# Tuning a nanobody against a putative bacterial pterin-4-alpha-carbinolamine dehydratase

The starting design is a 116-residue nanobody (VHH) that sits against helices and an adjoining loop of its target, a putative bacterial pterin-4-alpha-carbinolamine dehydratase. All structures and outcomes here are computed predictions, untested by experiment.

Target sequence: MNLMELASKKCIPCSTDATPMAREEAEKLVRALNGWSPAEFNGILKLQKDFIFKNFKEAIAFTNKVADIAEAEGHHPNIRIHKWNHVEIENFTHKINGLSENDFILAAKIDSITRSESTNTSE

Starting nanobody: EVQLVESGGGLVQAGGSLRLFCAASGFTVSDYNMAWLRQAPGKRREWVALILPIGITLYADSVKDRFTISRDNAKNTVSLQMNSLKPEDTAIYFCARVEPDGSLLWGQGTQVTVSS

This is the structural model for those sequences.
């Protein structure tokens, strides 16, 4: 599975029977992404990436685009703006206290923001 | 009732340009992730370009900066502008609607042939 294949999917609510993804599976999927890391915090495996921008306004603009994606998907990351020009994104699925495919779909869509060179939507 | 119809394919010399069109019926293109994929003879189908409902676009590395995906919501169409074409771009090009589970609904395709 590659970045475009992940980004093409839509986040789907997890079933009540879903279990968190194992680290080995998460590390396999992370190969489709750029610069994301699976990391464990308080026993919960999460997916993290820190983005660095030219200035604070660009960090905010990126954050707003992340918010648009998250609202459209119904799946929301933790977002931390720090060091004035950094945005840390942290994905996990609360319902299962761990990672689901949704966290990787969201990460792929977020990665597409920084790979895009267009500042205008074509219509 | 849901249909995708590709057009605009043809024969073009290397370095040339071509614009593909995808007419959609039975749904609104801006509500879905829409894509162009291509398949050369004897090769696997590959992703070319993707446009999200919010307007963010993504391209395969091999076509980045040469191809542009866009949509016209008034005509309910998706387009692919292809510039600086190369012989390796020769393929059948498919417009696709991406289902929420990642499966594809696609049309019959349009042939693009790039001669050297």
């Amino acid at each position: 599975m590659n970045l475009m294949e992940l980004a093409s999917k839509k986040c789907i609510p997890c079933s009540t029977d879903a279990t968190p993804m194992a680290r080995e599976e998460a590390e396999k999927l992370v190969r489709a992404l750029n610069g994301w890391s699976p990391a464990e915090f308080n026993g919960i495996l999460k997916l993290q990436k820190d983005f660095i921008f030219k200035n604070f306004k660009e960090a905010i603009a990126f954050t707003n685009k992340v918010a648009d994606i998250a609202e459209a998907e119904g799946h929301h990351p933790n977002i931390r703006i720090h060091k004035w020009n950094h945005v840390e994104i942290e994905n996990f699925t609360h319902k299962i206290n761990g990672l689901s495919e949704n966290d990787f779909i969201l990460a792929a869509k977020i990665d597409s923001i920084t790979r895009s060179e267009s500042t205008n939507t074509s219509e | 009732e849901v249909q995708l119809v590709e057009s605009g394919g043809g024969l073009v010399q290397a370095g040339g340009s071509l614009r593909l069109f995808c007419a959609a019926s039975g749904f609104t293109v801006s509500d879905y992730n829409m894509a162009w994929l291509r398949q050369a003879p004897g090769k696997r189908r590959e992703w070319v370009a993707l446009i999200l409902p919010i307007g963010i676009t993504l391209y395969a590395d091999s076509v980045k900066d040469r191809f542009t995906i866009s949509r016209d919501n008034a005509k309910n169409t998706v387009s692919l502008q292809m510039n600086s074409l190369k012989p390796e771009d020769t393929a059948i090009y498919f417009c696709a609607r991406v289902e929420p589970d990642g499966s594809l609904l696609w049309g019959q395709g349009t042939q693009v042939t790039v001669s050297s």

Numbering runs sequentially along each chain, without an antibody scheme. The nanobody's N33 (CDR1), W47 (framework), L50 (CDR2) and V98 (CDR3) gather around target S8. In CDR2, I54, I56 and L58 cover a largely nonpolar stretch including target M4, I69, S112 and I113. Framework D61 forms a salt bridge with target R115, while P100 in CDR3 meets the target's loop at K10.

Each round makes substitutions in the current lead, the best nanobody so far, and is compared with it. Only improvements are carried forward.

## Round 1

Q: N33 hydrogen-bonds to the backbone of target S8, G55 in CDR2 has no steady contact, and D101 in CDR3 grazes target K9 and I12. Is N33D with G55S and D101L predicted to be affinity-enhancing, affinity-reducing or affinity-neutral?

A: Strongly affinity-reducing in the prediction, with no reliable placement on the target. Aspartate lacks asparagine's hydrogen-bond donor, which may matter at S8, but any of the three could be responsible.

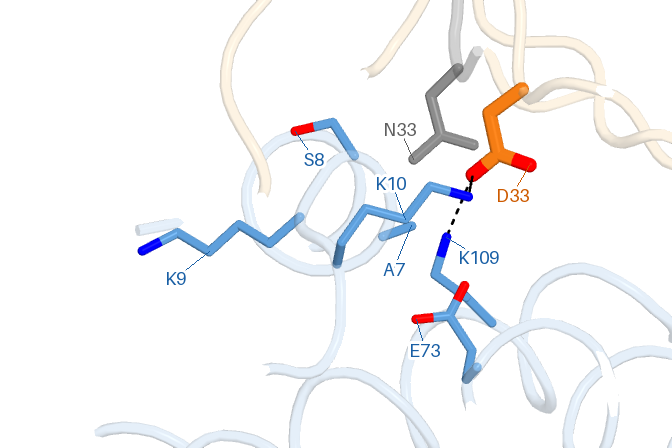
N33D near target S8, K9 and K10, with the old side chain gray, the new one orange and target residues blue. These views use one predicted model apiece and draw its polar contacts as dashes; the discussion ignores those that don't recur across predictions.

## Round 2

Q: G55 has no lasting partner on the target. What is the verdict on G55Y?

A: Predicted to be neutral. The tyrosine only brushes target N120, probably too lightly to matter.

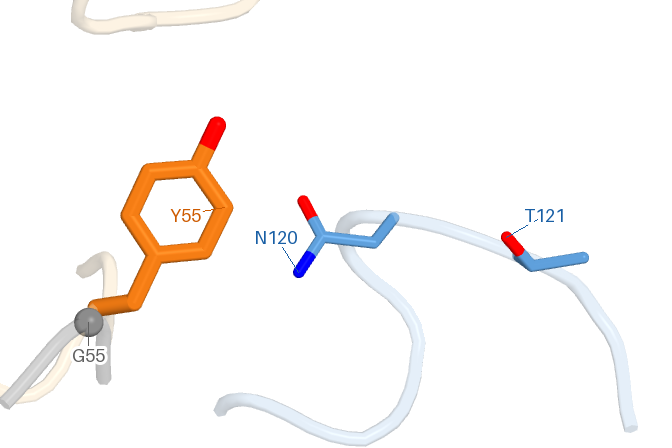
G55Y with target N120 and T121.

## Round 3

Q: L58 rests against target L3, M4, S112 and R115, and its CDR2 neighbour Y59 skims M4 and R115. How do L58I and Y59W alter the interaction?

A: They leave the modelled interaction essentially unaltered. I58 keeps only M4 and S112. W59 lies against target R115 and S116, with a backbone hydrogen bond to R115, and nanobody I54 gains target D68. Gains and losses may cancel.

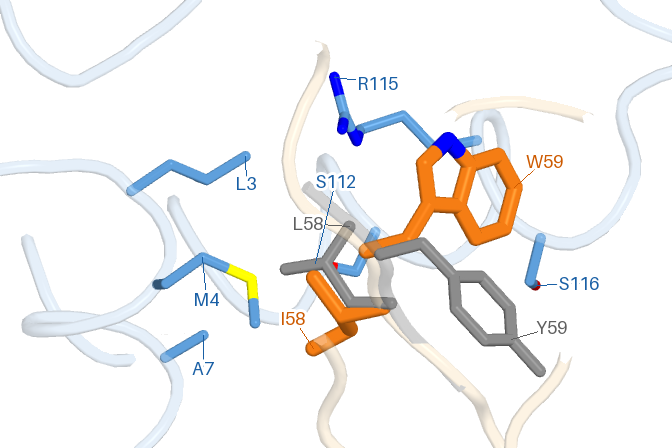
L58I and Y59W with target L3, M4, S112, R115 and S116.

## Round 4

Q: I54 touches target I69, and I56 covers target I69, S112 and I113. P100 leans on target K10, their backbones hydrogen-bonded. Does a variant with I54V, I56H and P100M hold on more tightly?

A: Seemingly not; its predicted grip loosens greatly, and no dependable binding mode emerges. A smaller valine and a polar histidine may cover the hydrophobic patch poorly, though losing the rigid proline could also contribute.

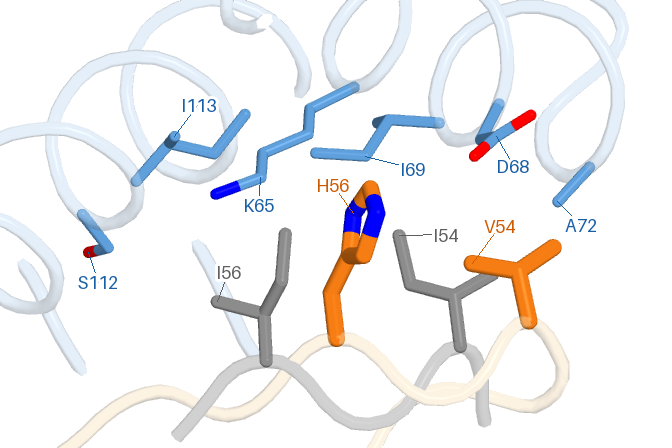
I54V and I56H near target I69, S112 and I113.

## Round 5

Q: T57 in CDR2 lightly touches target S112 and S116. How would you categorise T57I?

A: Affinity-neutral, as computed. I57 makes a backbone hydrogen bond to target S116, while nanobody P100 stops leaning on target K10. The extra hydrophobicity apparently adds little here.

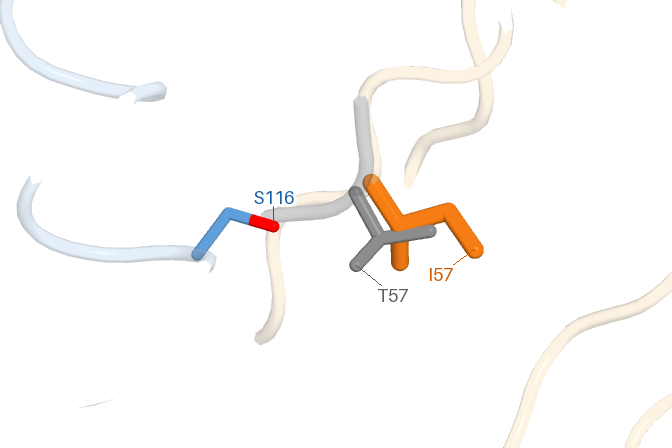
T57I beside target S116.

## Round 6

Q: L50 nestles against target A7 and S8. What is the verdict on L50I?

A: Predicted to be detrimental, leaving the nanobody's placement uncertain. Isoleucine is as large as leucine but branches nearer the backbone, so the fit against this helix probably depends on shape.

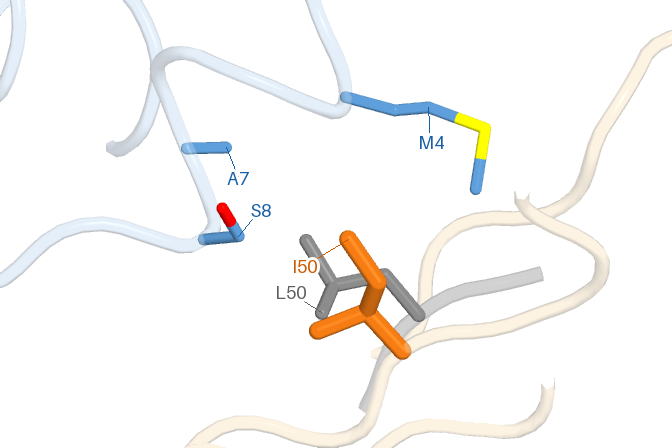
L50I with target M4, A7 and S8.

## Round 7

Q: L52 in CDR2 grazes target A7 and K109, I56 covers target I69, S112 and I113, and G102 in CDR3 skims target K9. How do L52F, I56V and G102D alter the interaction?

A: The predicted interaction is greatly diminished, without a convincing docked arrangement. Phenylalanine may crowd the interface and valine may underfill it, but neither effect can be separated from that of the new aspartate.

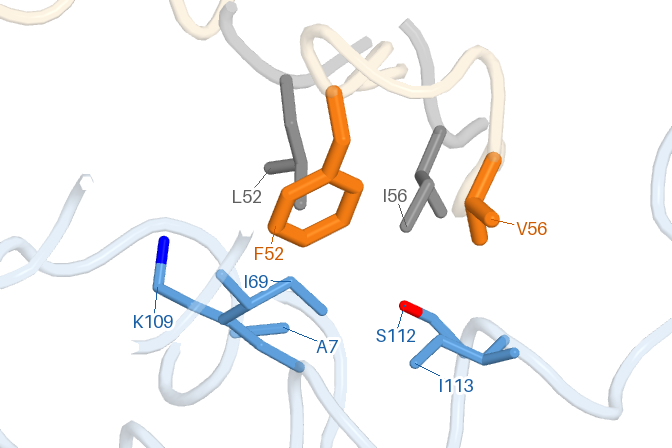
L52F and I56V near target A7, I69, K109, S112 and I113.

## Round 8

Q: L58 lies among target L3, M4, S112 and R115. Does the L58K variant hold on more tightly?

A: Seemingly not; its modelled grip is far looser, and it finds no reliable seat. Lysine likely puts a positive charge into a partly hydrophobic site, close to the positive R115.

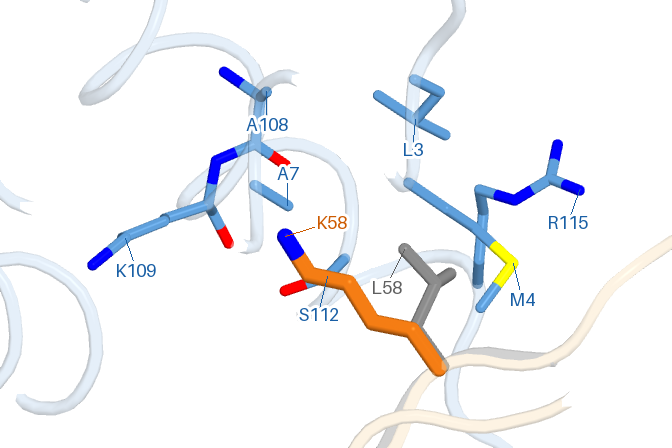
L58K, laid onto the earlier design's pose, near target L3, M4, S112 and R115.

## Round 9

Q: L50 contacts target A7 and S8, G55 has no steady partner, and P100 engages target K10. How would you categorise L50I with G55N and P100R?

A: Strongly affinity-reducing in the prediction, with no trustworthy complex. L50I is already unfavorable alone. The larger loss suggests further harm from the others, perhaps from arginine approaching the target's lysines.

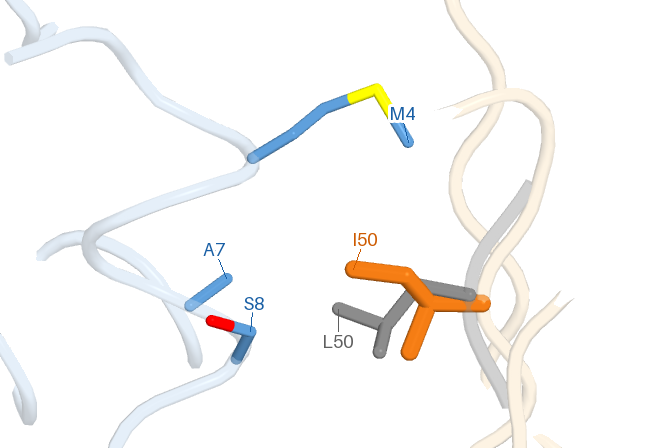
L50I near target M4, A7 and S8.

## Round 10

Q: L58 meets target L3, M4, S112 and R115, while P100 meets target K10. What is the verdict on L58W with P100A?

A: Predicted to be highly detrimental, with the binding mode unresolved. Tryptophan may be too bulky for the site, or alanine may loosen CDR3.

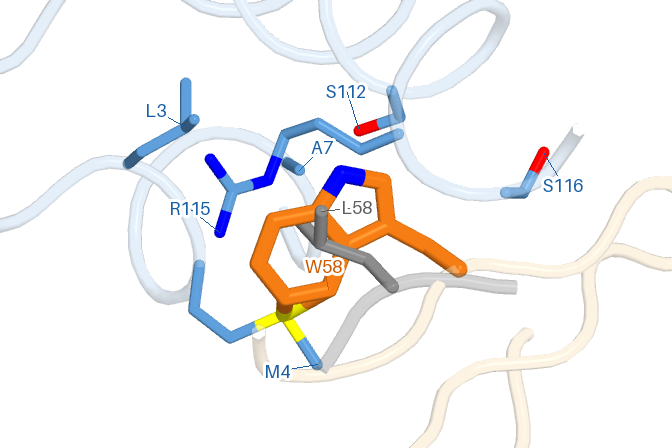
L58W among target L3, M4, S112 and R115.

## Round 11

Q: L58 sits against target L3, M4, S112 and R115, and G102 just reaches target K9. How do L58I and G102N alter the interaction?

A: The predicted interaction is enhanced, and this variant becomes the current lead. The nanobody shifts: I58 rests on M4 and S112, while N102 lies against K9 and hydrogen-bonds to the backbone of target K10. Nanobody P100 loses its hold on K10, and W47 loses target E5. Asparagine's amide plausibly supplies a new anchor on the loop, although neither substitution is tested alone.

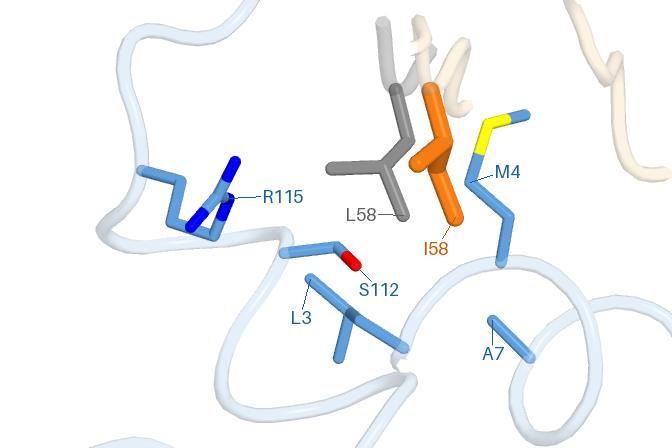
L58I with target L3, M4, S112 and R115.

## Round 12

Q: In the current lead, L50 still contacts target A7 and S8, while P100 only brushes target I12. Does a variant with L50F and P100A hold on more tightly?

A: Seemingly not; its predicted grip is much weaker and its placement unreliable. An oversized ring would fit the shape sensitivity seen with L50I, but the proline could still matter for loop shape.

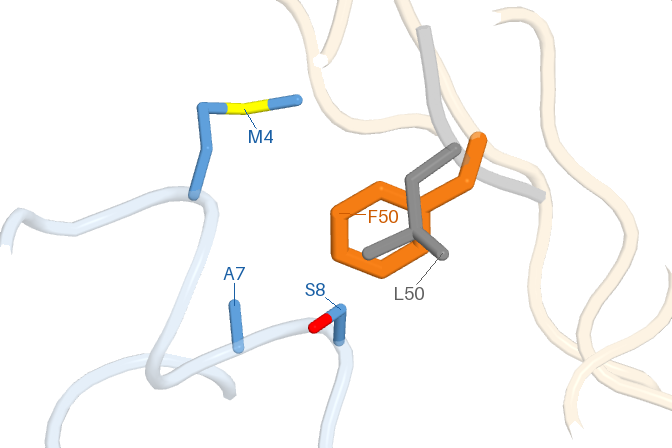
L50F beside target M4, A7 and S8.

## Round 13

Q: L52 now rests against target K109. How would you categorise L52E?

A: Strongly affinity-reducing, as modelled, with no dependable docking. A salt bridge might seem likely, but leucine probably contacts the lysine's hydrocarbon stem, where a partly buried carboxylate would be costly.

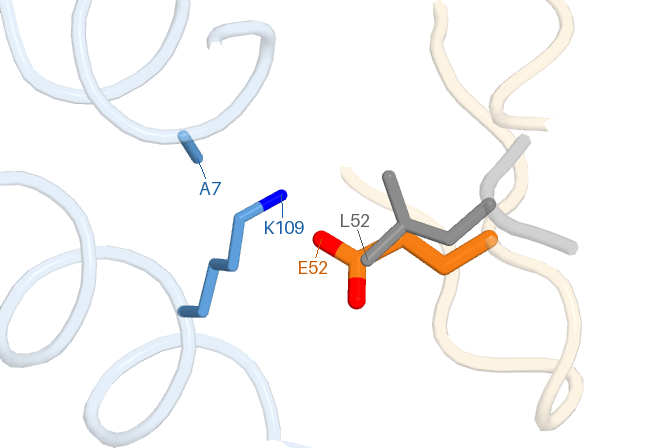
L52E with target A7 and K109.

## Round 14

Q: Y59 grazes target M4, and N102 contacts target K9 and the K10 backbone. What is the verdict on Y59W with N102Y?

A: Predicted to be highly detrimental, with no credible bound arrangement. Y59W is tolerated in round 3, so suspicion falls on exchanging the compact amide for a bulky ring. The nanobody has shifted since then, however, so this is uncertain.

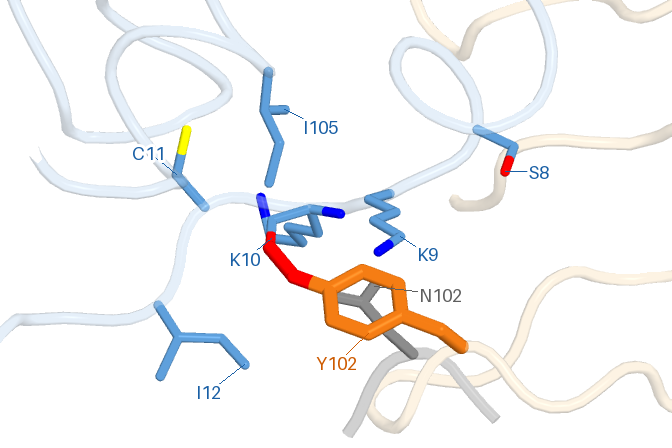
N102Y near target K9, K10 and I12.

## Round 15

Q: G55 skims target T121, I56 now contacts only target I69, and D101 has no steady partner. How do G55Y, I56M and D101R alter the interaction?

A: The computed interaction is enhanced, and all three enter the current lead. M56 spans target I69, S112 and I113, and nanobody W47 regains target E5. Y55 and R101 merely brush target T121 and I12, respectively. Methionine's flexible, nonpolar reach is a plausible cause, but no variant isolates it.

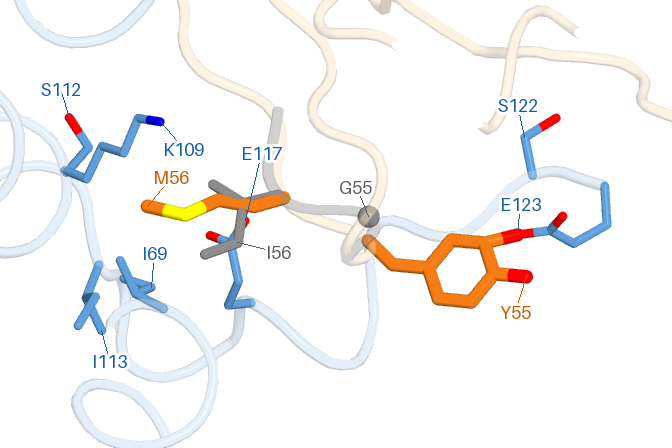
I56M and G55Y near target I69, S112 and I113.

## Round 16

Q: Y55 lightly touches target T121, and V98 leans on target S8. Does a variant with Y55M and V98T hold on more tightly?

A: Seemingly not; its predicted grip stays similar. M55 has no steady contact, and T98 hydrogen-bonds to the S8 backbone. Nanobody Y59 and K64 gain hydrogen bonds to target R115, and D61 a salt bridge. These polar contacts may only repay the cost of displacing water.

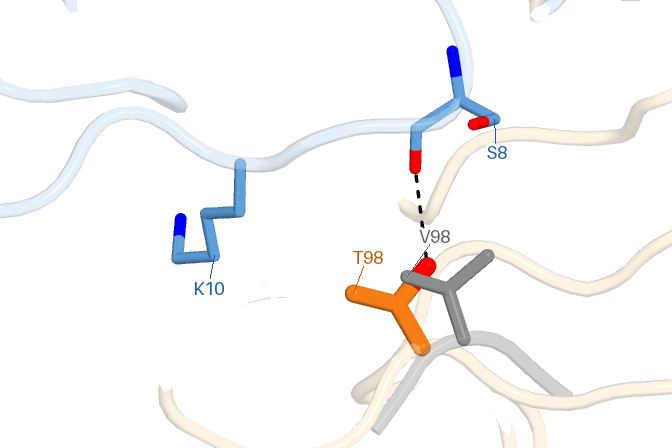
V98T with target S8 and K10.

## Round 17

Q: P53 in CDR2 makes no lasting contact with the target. How would you categorise P53T?

A: Affinity-enhancing in the prediction, so it joins the current lead. T53 has no steady contact either. Nanobody D61 regains its salt bridge with target R115, but that also happens in round 16 without benefit. The contacts therefore leave the gain unexplained; removing proline may let CDR2 settle better.

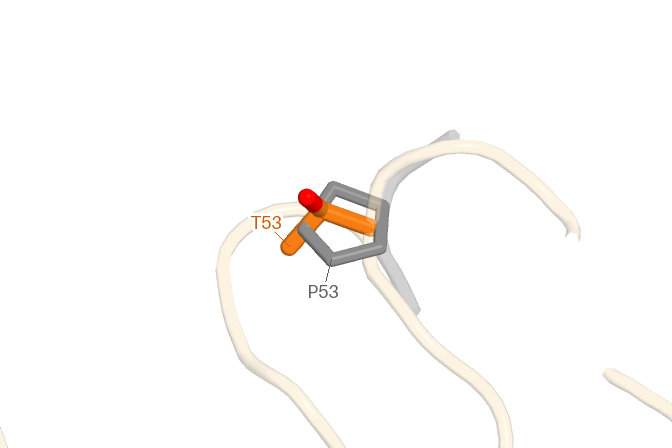
P53T, with no target residue close enough to be drawn.

## What the target wants

The best design carries P53T, G55Y, I56M, L58I, D101R and G102N. It is predicted to bind far better than the start, with a confidently modelled interface.

Final nanobody: EVQLVESGGGLVQAGGSLRLFCAASGFTVSDYNMAWLRQAPGKRREWVALILTIYMTIYADSVKDRFTISRDNAKNTVSLQMNSLKPEDTAIYFCARVEPRNSLLWGQGTQVTVSS

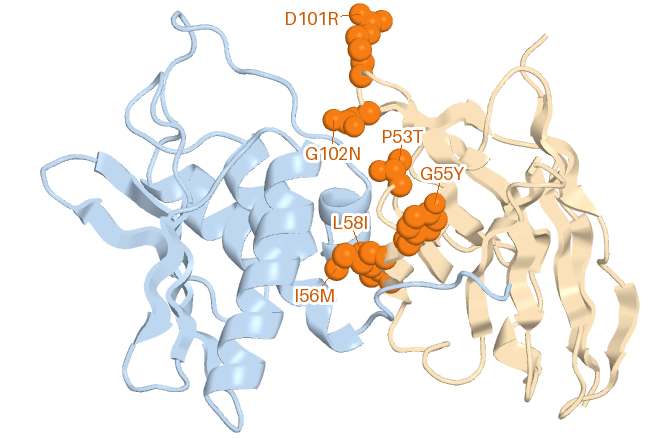
The final complex, with the target pale blue, the nanobody pale orange and side chains that differ from the start as orange spheres.

The predictions favor well-fitted nonpolar side chains against the target's helices. Nanobody W47 and L50 cover the stretch from target M4 to S8, and L52 meets target K109. Nanobody I54 and M56 cover the patch around target I69, and I58 touches target M4 and S112.

Polar anchors complete the modelled interface. Nanobody N33 and N102 hydrogen-bond to the target backbone at S8 and K10, while Y59 and D61 engage target R115, despite the like charge of nanobody K64 nearby. Threonine is preferred to proline at nanobody position 53, and positions 55, 57 and 98 tolerate some variation.

The clearest things to avoid are glutamate at 52, lysine at 58 and even the modest change to isoleucine at 50. Aromatic rings at 50, 52, 58 or 102, aspartate at 33 and replacements of P100 also accompany large predicted losses, though only in combination with other substitutions.